# Mutating a nanobody against fluoroacetyl-CoA thioesterase

The target was a bacterial fluoroacetyl-CoA thioesterase, an enzyme that hydrolyzes the thioester bond of fluoroacetyl-CoA. The site lay where a helix ran alongside an exposed β-strand. All structures and binding effects described here came from computational prediction, and none was measured.

Target sequence: MKEVPADLQEELTIATTPEMGTTHLGPGRSFYSTPSLVGHIEALCLRMLSRFLDEGENSVGYRVEVKHLAPTPIGQRVTIRGRLVEADGRRFVFTVEAYNEGGVKIAEGLHERRVIDVSRFVERAASPR

Starting nanobody sequence: QVQLVESGGGLVQPGGSLRLSCAASGFTISDKQISWVRQAPGEGFEWVSSINKGGRITDGDSAKGRFTTSRDDAKNTLYLQMSNLQPEDTGVYYCATTEIQGKYRLIFSWGQGTQVTVSS

The predicted pose of the binder on its target:
């Protein structure tokens, strides 16, 4: 893998669509779901590392610690920000934050990823131990 | 600085046609995936179509058979040709630099949008 900058940070926007919304709160009451938020956080951090990977490498999620602090109605935009805060060999830890259109912080937390050799990772996962 | 400016919206009758334009500046439009995204009033966003770096177009369900996405690299401009427009096509149409990772659709830059209104 290539050297990852110590000050790596990125931002993206999610245009919330109906399929990203909660379904258990009744008609007309769909909010950006925690599973969607977690998935988008992982997508951001995976992308942040992707430019620094060699052929045959990827990253896998190791830890997600996220508080979903406030609701966001479907149809609002969500901004997600990630910042690299720890890099140790193949271990990378990001702080993450998310905001809705009102500027309300809707999430904060950490995401840890590990860079792996895909062939070895798949082989190990197929073994009993 | 990346900029995207949409234009070509307006009021049309049902069955009508419009061509939307998205003028890009601060980057070469063929170096990024560019998408059309729309939002009707009070509704969630809807992905309309995308064109990748290689020029491959992926249409959303609402676009199939009625909308054609194209890119003019010389003019650094993306187009959306819309035909047989219906009232449910009413909304603000945005042009965005995007990335699609499996089911995740990520936006990095987008414009202010252009209003399309389909009304009898």
């Amino acid at each position: 893998m290539k050297e990852v900058p110590a000050d790596l940070q990125e931002e993206l926007t999610i245009a919330t669509t109906p399929e990203m919304g909660t379904t258990h709160l009744g008609p007309g009451r769909s909010f950006y779901s925690t599973p969607s938020l977690v998935g988008h956080i992982e997508a951001l951090c995976l992308r942040m590392l992707s430019r620094f990977l060699d052929e045959g490498e990827n990253s896998v999620g190791y830890r997600v610690e996220v508080k979903h602090l406030a609701p966001t109605p479907i149809g609002q935009r969500v901004t997600i920000r990630g910042r690299l805060v720890e890099a140790d060999g193949r271990r990378f830890v990001f702080t993450v934050e998310a905001y809705n259109e009102g500027g309300v912080k809707i999430a904060e937390g950490l995401h840890e990823r590990r860079v792996i050799d895909v062939s070895r990772f798949v082989e190990r996962a197929a073994s009993p131990r | 600085q990346v900029q995207l400016v949409e234009s070509g919206g307006g009021l049309v009758q049902p069955g009508g046609s419009l061509r939307l334009s998205c003028a890009a500046s601060g980057f070469t439009i063929s170096d990024k995936q560019i998408s059309w995204v729309r939002q009707a009033p009070g509704e969630g966003f809807e992905w309309v179509s995308s064109i990748n770096k290689g020029g491959r177009i992926t249409d959303g369900d609402s676009a199939k058979g009625r909308f054609t996405t194209s890119r003019d690299d010389a003019k650094n401009t993306l187009y959306l040709q819309m035909s047989n427009l219906q009232p449910e096509d009413t909304g603000v149409y945005y042009c965005a630099t995007t990335e699609i990772q499996g089911k995740y659709r990520l936006i990095f830059s987008w414009g202010q949008g252009t209003q399309v209104t389909v009304s009898s």

Numbering ran sequentially along each chain, not by an antibody scheme. The target's strand ran from Leu12 to Thr16, with Gly75 and Arg77 nearby, and its helix presented Gly39, His40, Ala43, Leu44, Leu46 and Arg47.

The starting nanobody bound in the model through its framework and its third complementarity-determining region (CDR3). Framework residues Phe45 and Trp110 covered the target's Ala15 and Arg77, while Gln39 and Tyr94 hydrogen-bonded to the Gly75 backbone and Arg77, respectively. CDR3 spanned the strand and helix. Each step mutated the running best, initially this design, and was compared with it.

## Step 1: K32Y and F108H

K32Y with F108H scored far below the starting design, and the model could not place the variant reliably. The binder's Lys32, in CDR1, had made no lasting contact, whereas Phe108, in CDR3, had rested against the target's Leu12 and Arg47. Polar histidine may have suited that leucine poorly, although either mutation could have been responsible.

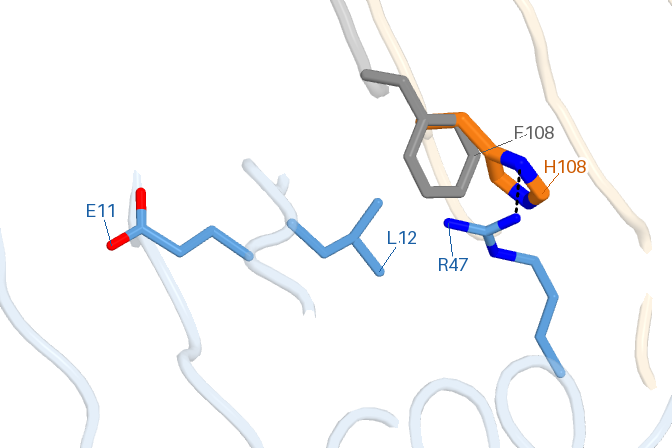
F108H is shown near the target's Glu11, Leu12 and Arg47, with the old side chain gray, the new one orange and target residues blue. The close-ups each come from a single predicted structure, whose polar contacts are dashed; the discussion ignores those that don't recur across predictions.

## Step 2: Y104V and I107Y

Y104V and I107Y together were predicted to impair binding severely, leaving no dependable pose. In CDR3, Tyr104 had covered the target's Gly39, His40 and Ala43, while Ile107 had lain against Thr13 and formed a backbone hydrogen bond with it. Valine offered less reach toward the helix, and tyrosine may have crowded the strand.

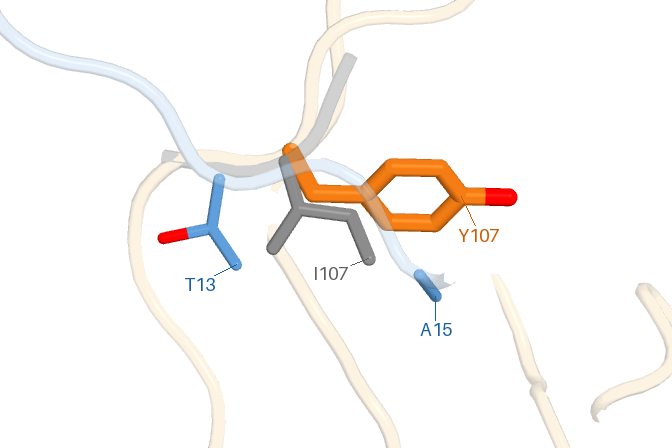
I107Y is shown beside the target's Thr13 and Ala15, with the variant overlaid on the earlier pose.

## Step 3: Y104W and F108Y

With Y104W and F108Y, predicted binding was much weaker and the nanobody's position uncertain. Both residues stayed aromatic, but one grew larger beside the target's helix and the other gained a hydroxyl near Leu12 and Arg47. Keeping the chemical class evidently did not guarantee a fit.

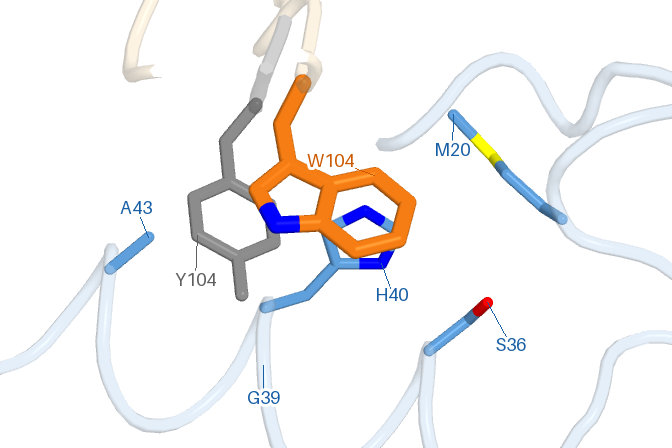
Y104W is shown with the target's Met20, Ser36, Gly39, His40 and Ala43.

## Step 4: E99I

E99I was predicted to bind worse. Glu99, in CDR3, had formed a salt bridge with the target's Arg47. Isoleucine still touched the arginine but could not pair with its charge, and in these surroundings the nonpolar contact apparently failed to compensate.

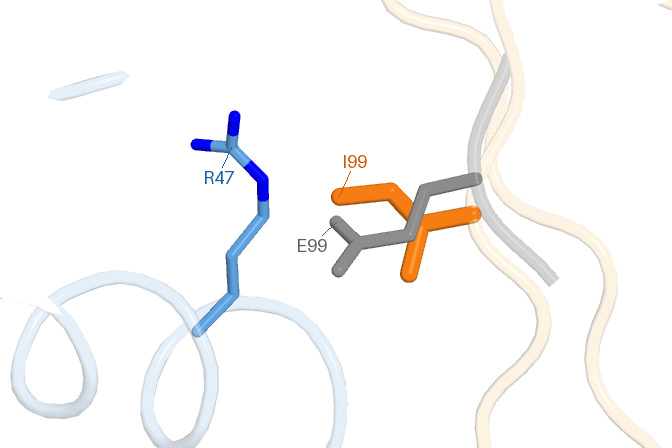
E99I is shown beside the target's Arg47.

## Step 5: R105K and L106F

The CDR3 pair R105K and L106F scored well below the running best. Lysine, like the arginine before it, only grazed the target's Ile14. Phenylalanine kept Leu106's contacts with Leu12 and Ala43 and added Ile14, but the binder's Ile107 stopped packing against Thr13. The larger ring may have shifted its neighbor, gaining a contact at the expense of the fit along the strand.

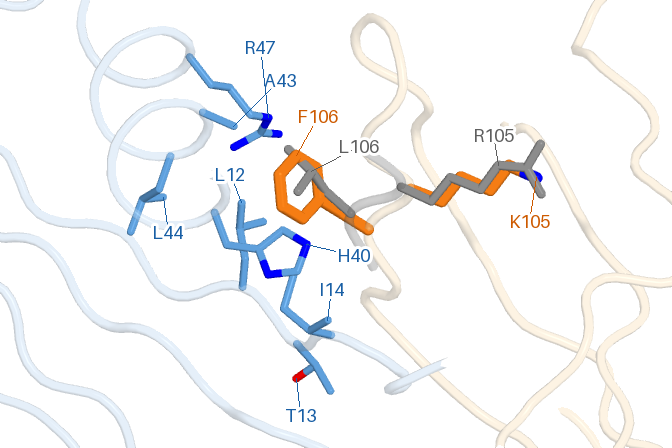
L106F and R105K are shown among target residues including Leu12, Thr13, Ile14 and Ala43.

## Step 6: L106Q and I107T

L106Q with I107T was far less likely to bind, by the model, which found no convincing arrangement. Both mutations made hydrophobic residues polar. Glutamine probably suited the nonpolar patch at the target's Leu12 and Ala43 poorly, and threonine offered less surface to Thr13.

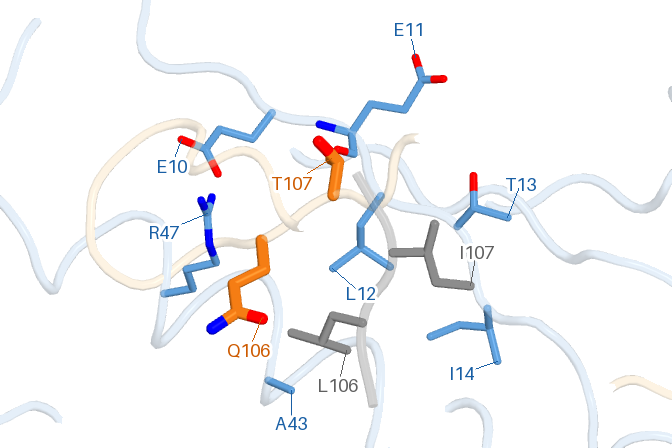
L106Q and I107T are overlaid on the earlier pose, near the target's Leu12, Thr13, Ile14 and Ala43.

## Step 7: I107M

I107M alone was predicted to impair binding sharply, and the pose became unreliable. Methionine is hydrophobic too, so shape seemed to matter. Isoleucine branches at its β-carbon and favors an extended backbone, which may have supported its hydrogen bond to the target's Thr13.

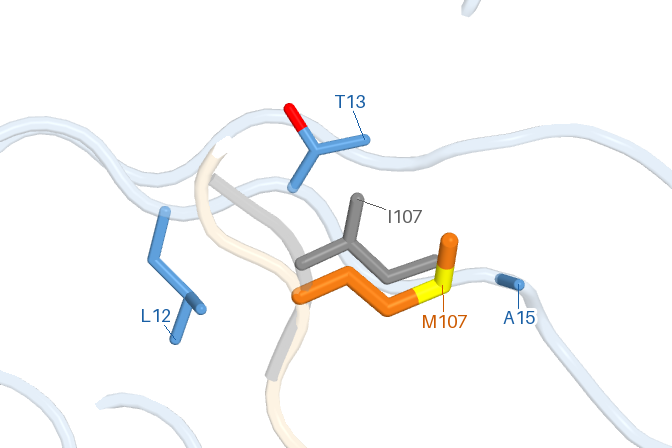
I107M is shown with the target's Leu12, Thr13 and Ala15.

## Step 8: Q33M and Q101V

Q33M with Q101V was predicted to improve binding, and the pair was carried forward. Position 33, in CDR1, had no persistent target contact before or after. In CDR3, Gln101 had only brushed the target's Ala43, Leu46 and Arg47, whereas valine settled against Ala43. That nonpolar contact was a plausible explanation, but neither mutation was tested alone.

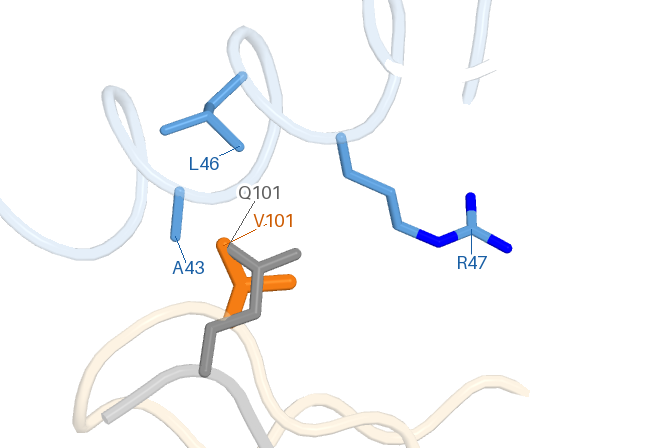
Q101V is shown facing the target's Ala43, Leu46 and Arg47.

## Step 9: F108L

F108L scored below the new running best. Leucine kept contact with the target's Arg47 but lost Leu12, although the binder's Val101 picked up Leu46. The smaller side chain apparently left the strand less well covered, with too little gained elsewhere.

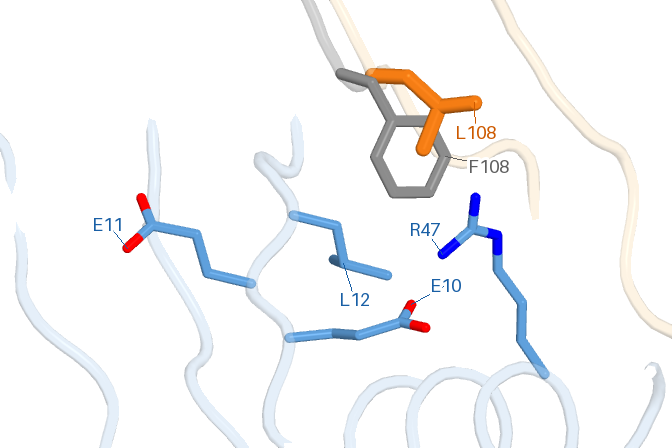
F108L is shown with the target's Glu10, Glu11, Leu12 and Arg47.

## Step 10: V101A and F108L

Combining V101A with F108L made predicted binding far weaker, with no trustworthy pose. Because F108L alone had cost less, the extra loss pointed to V101A in this setting. Alanine probably lacked the reach to maintain valine's contact with the target's helix at Ala43.

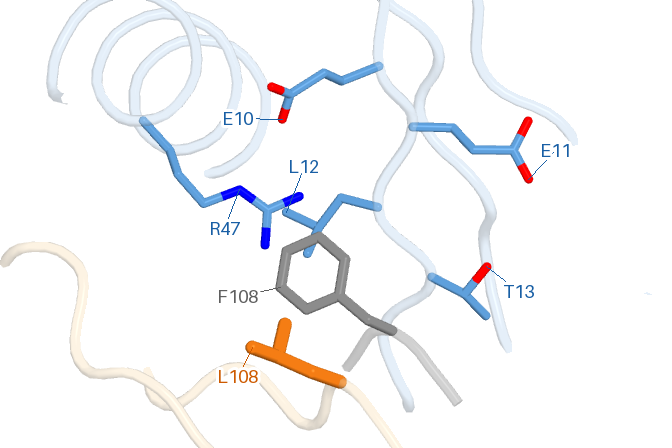
F108L is shown near target residues including Leu12, Thr13 and Arg47.

## Step 11: Y104N and F108A

Y104N with F108A scored about level with the running best and was not kept. Asparagine lost the target's Gly39 but still touched His40 and Ala43, and gained a hydrogen bond to His40. Ala108 merely skimmed Leu12, and the binder's Glu99 no longer packed against Arg47. The new bond may have offset these losses, and at least in combination, both aromatic rings were dispensable.

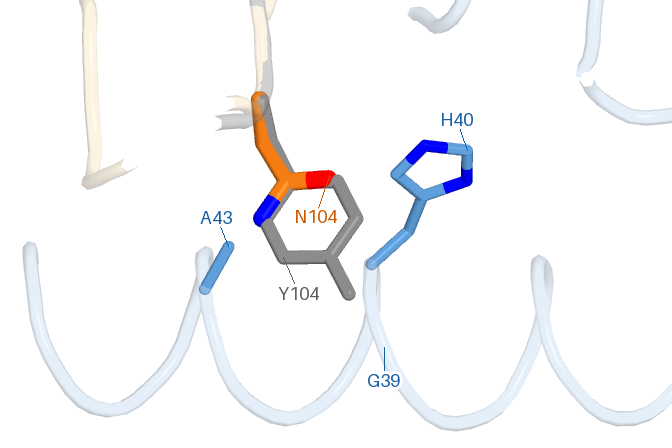
Y104N is shown beside the target's Gly39, His40 and Ala43.

## Step 12: F108W

F108W was predicted to bind worse. Tryptophan retained the target's Leu12 and Arg47 and also reached Glu11. The contacts did not explain the decline, though the larger ring may have fitted awkwardly.

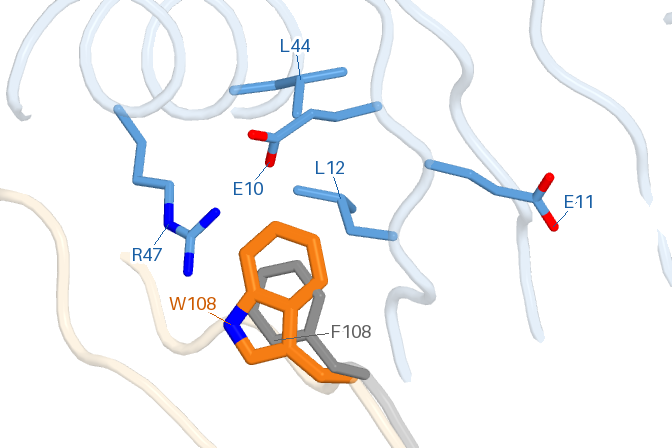
F108W is shown among target residues including Glu11, Leu12, Leu44 and Arg47.

## Step 13: I107Q and F108M

I107Q with F108M scored far below the running best and could not be positioned with confidence. Flexible side chains replaced the isoleucine at the target's Thr13 and the ring at Leu12 and Arg47. Losing isoleucine might have been enough, given step 7, but the effects were not separated.

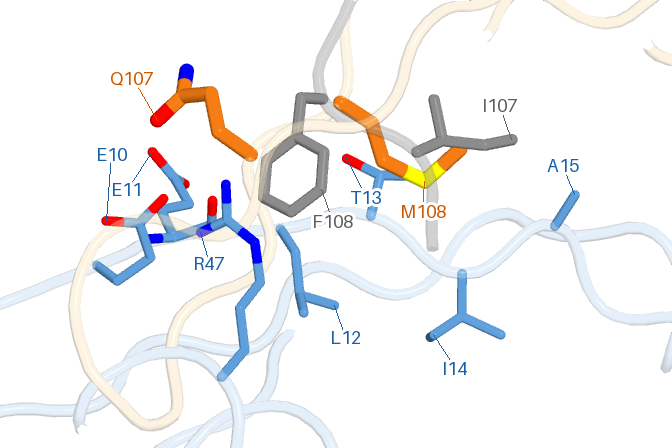
F108M and I107Q are overlaid on the earlier pose, near the target's Leu12, Thr13, Ala15 and Arg47.

## Step 14: E99K and L106Y

E99K and L106Y were predicted to impair binding greatly, leaving the complex poorly defined. Lysine replaced the salt-bridge partner of the target's Arg47 with a like charge, while tyrosine brought bulk and a hydroxyl to the Leu12 and Ala43 patch. Repulsion, crowding or both could have contributed.

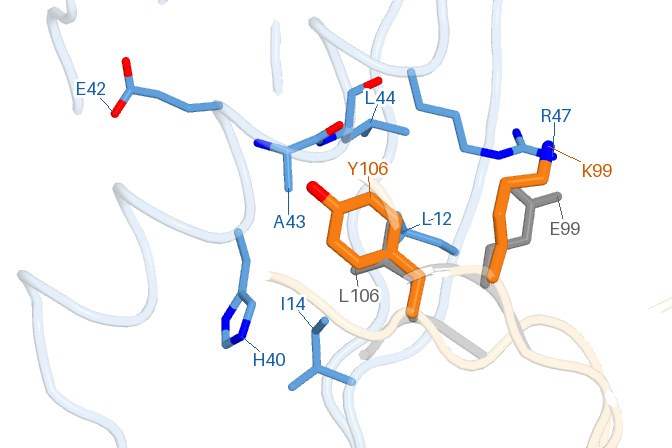
L106Y and E99K are overlaid on the earlier pose, near the target's Leu12, Ile14, Ala43 and Arg47.

## Step 15: E99T and F108I

E99T with F108I was much less likely to bind, by the model, and yielded no credible pose. Both original residues had contacted the target's Arg47. Threonine gave up the salt bridge, and isoleucine may have been unable to replace the flat ring beside the arginine.

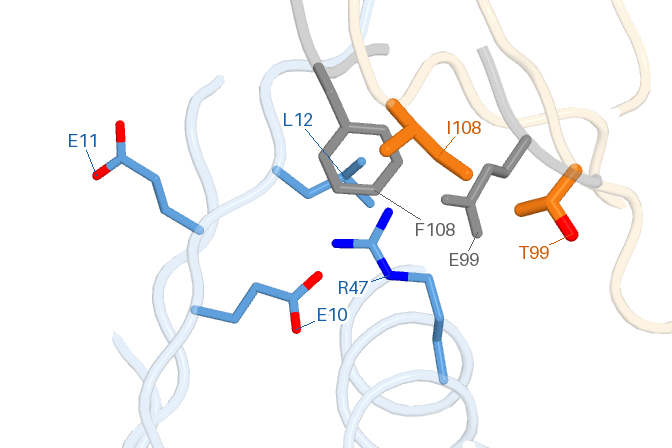
F108I and E99T are shown with the target's Glu10, Glu11, Leu12 and Arg47.

## Step 16: V101F and F108Y

For V101F with F108Y, predicted binding was far weaker. Phe101 left the target's Ala43 for Leu46, Arg47 and Ser50, while Tyr108 hydrogen-bonded to Arg47 but lost Leu12. The binder's Leu106 also lost Ala43, and Ile107 ceased packing against Thr13. The added bulk seemed to have pulled CDR3 out of its earlier fit.

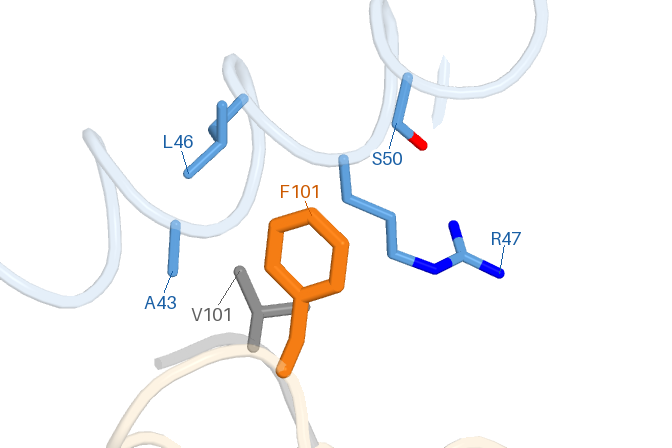
V101F is shown with the target's Ala43, Leu46, Arg47 and Ser50.

## Step 17: I100R

I100R scored above the running best and was retained. Neither residue at this CDR3 position made a sustained target contact, so the contacts offered no explanation. An indirect effect on the loop's shape or solvent exposure was possible.

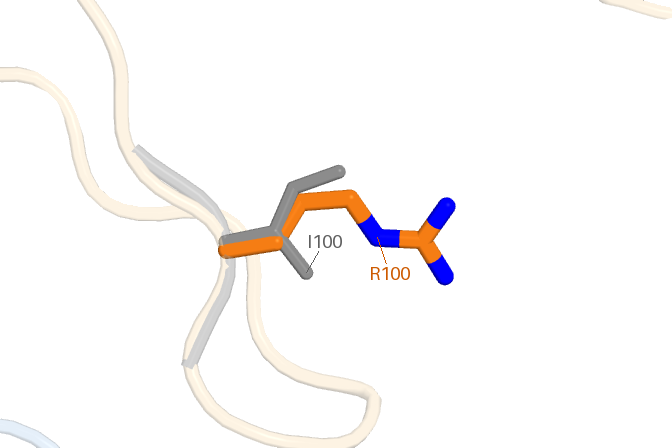
I100R is shown with no target residue close enough to be drawn.

## Step 18: E99I and F108G

E99I with F108G was predicted to bind better and became the running best. Ile99 gave up the salt bridge but lay against the target's Leu12 as well as Arg47. Gly108 scarcely reached Leu12, and the binder's Leu106 gained Ile14.

In step 4, with Phe108 present, Ile99 had not reached Leu12. Removing the ring may have made room for it. This remained an inference, since F108G was never tested alone and the background had changed since that step.

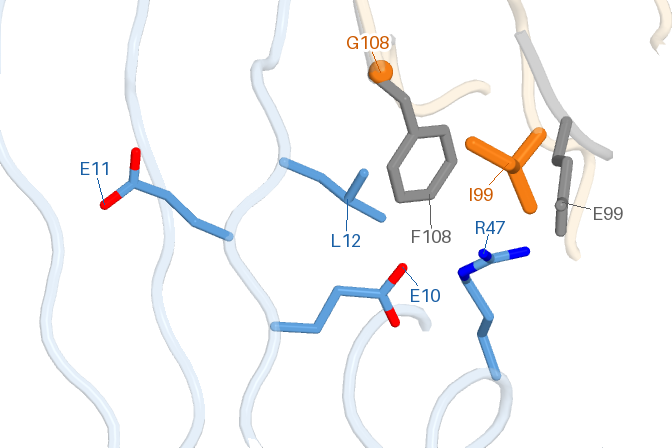
E99I and F108G are shown with the target's Glu10, Glu11, Leu12 and Arg47.

## The resulting design

The overall best carried Q33M, E99I, I100R, Q101V and F108G. It scored far above the starting design, and its interface was predicted with confidence.

Final nanobody sequence: QVQLVESGGGLVQPGGSLRLSCAASGFTISDKMISWVRQAPGEGFEWVSSINKGGRITDGDSAKGRFTTSRDDAKNTLYLQMSNLQPEDTGVYYCATTIRVGKYRLIGSWGQGTQVTVSS

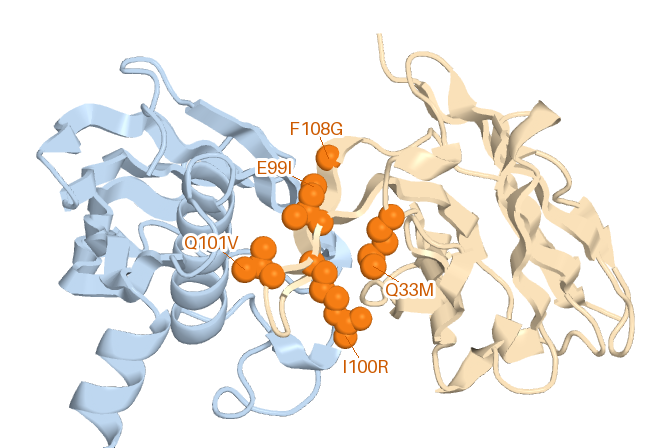
The whole final complex is shown with the target pale blue, the binder pale orange and side chains that differ from the start as orange spheres.

## What the predictions favored

The predictions favored backbone pairing with the target's strand, from the binder's Ile107 to Thr13 and from Phe45 to Thr16. Position 107 appeared to need isoleucine's branched shape, since even methionine fared badly. The framework's Phe45 and Trp110 supplied aromatic cover for the target's Ala15 and Arg77, and Gln39 bonded to the Gly75 backbone, though none of these was varied.

Across the strand and helix, medium-sized aliphatic side chains were favored: Ile99 against the target's Leu12 and Arg47, Val101 against Ala43 and Leu46, and Leu106 against Leu12, Ile14 and Ala43. Tyr104 covered the target's Gly39, His40 and Ala43, with asparagine tolerated alongside Ala108. Positions 99 and 108 seemed best chosen together: glutamate had suited phenylalanine, but isoleucine with glycine scored higher. Arginine was preferred to isoleucine at 100, for unclear reasons.

The predictions argued against replacing Ile107, or putting leucine or tryptophan at 108 beside Glu99. Less directly, because the evidence came from paired mutations, they disfavored aromatic or polar residues at 106, alanine or phenylalanine at 101, and a positive charge at 99 facing the target's Arg47.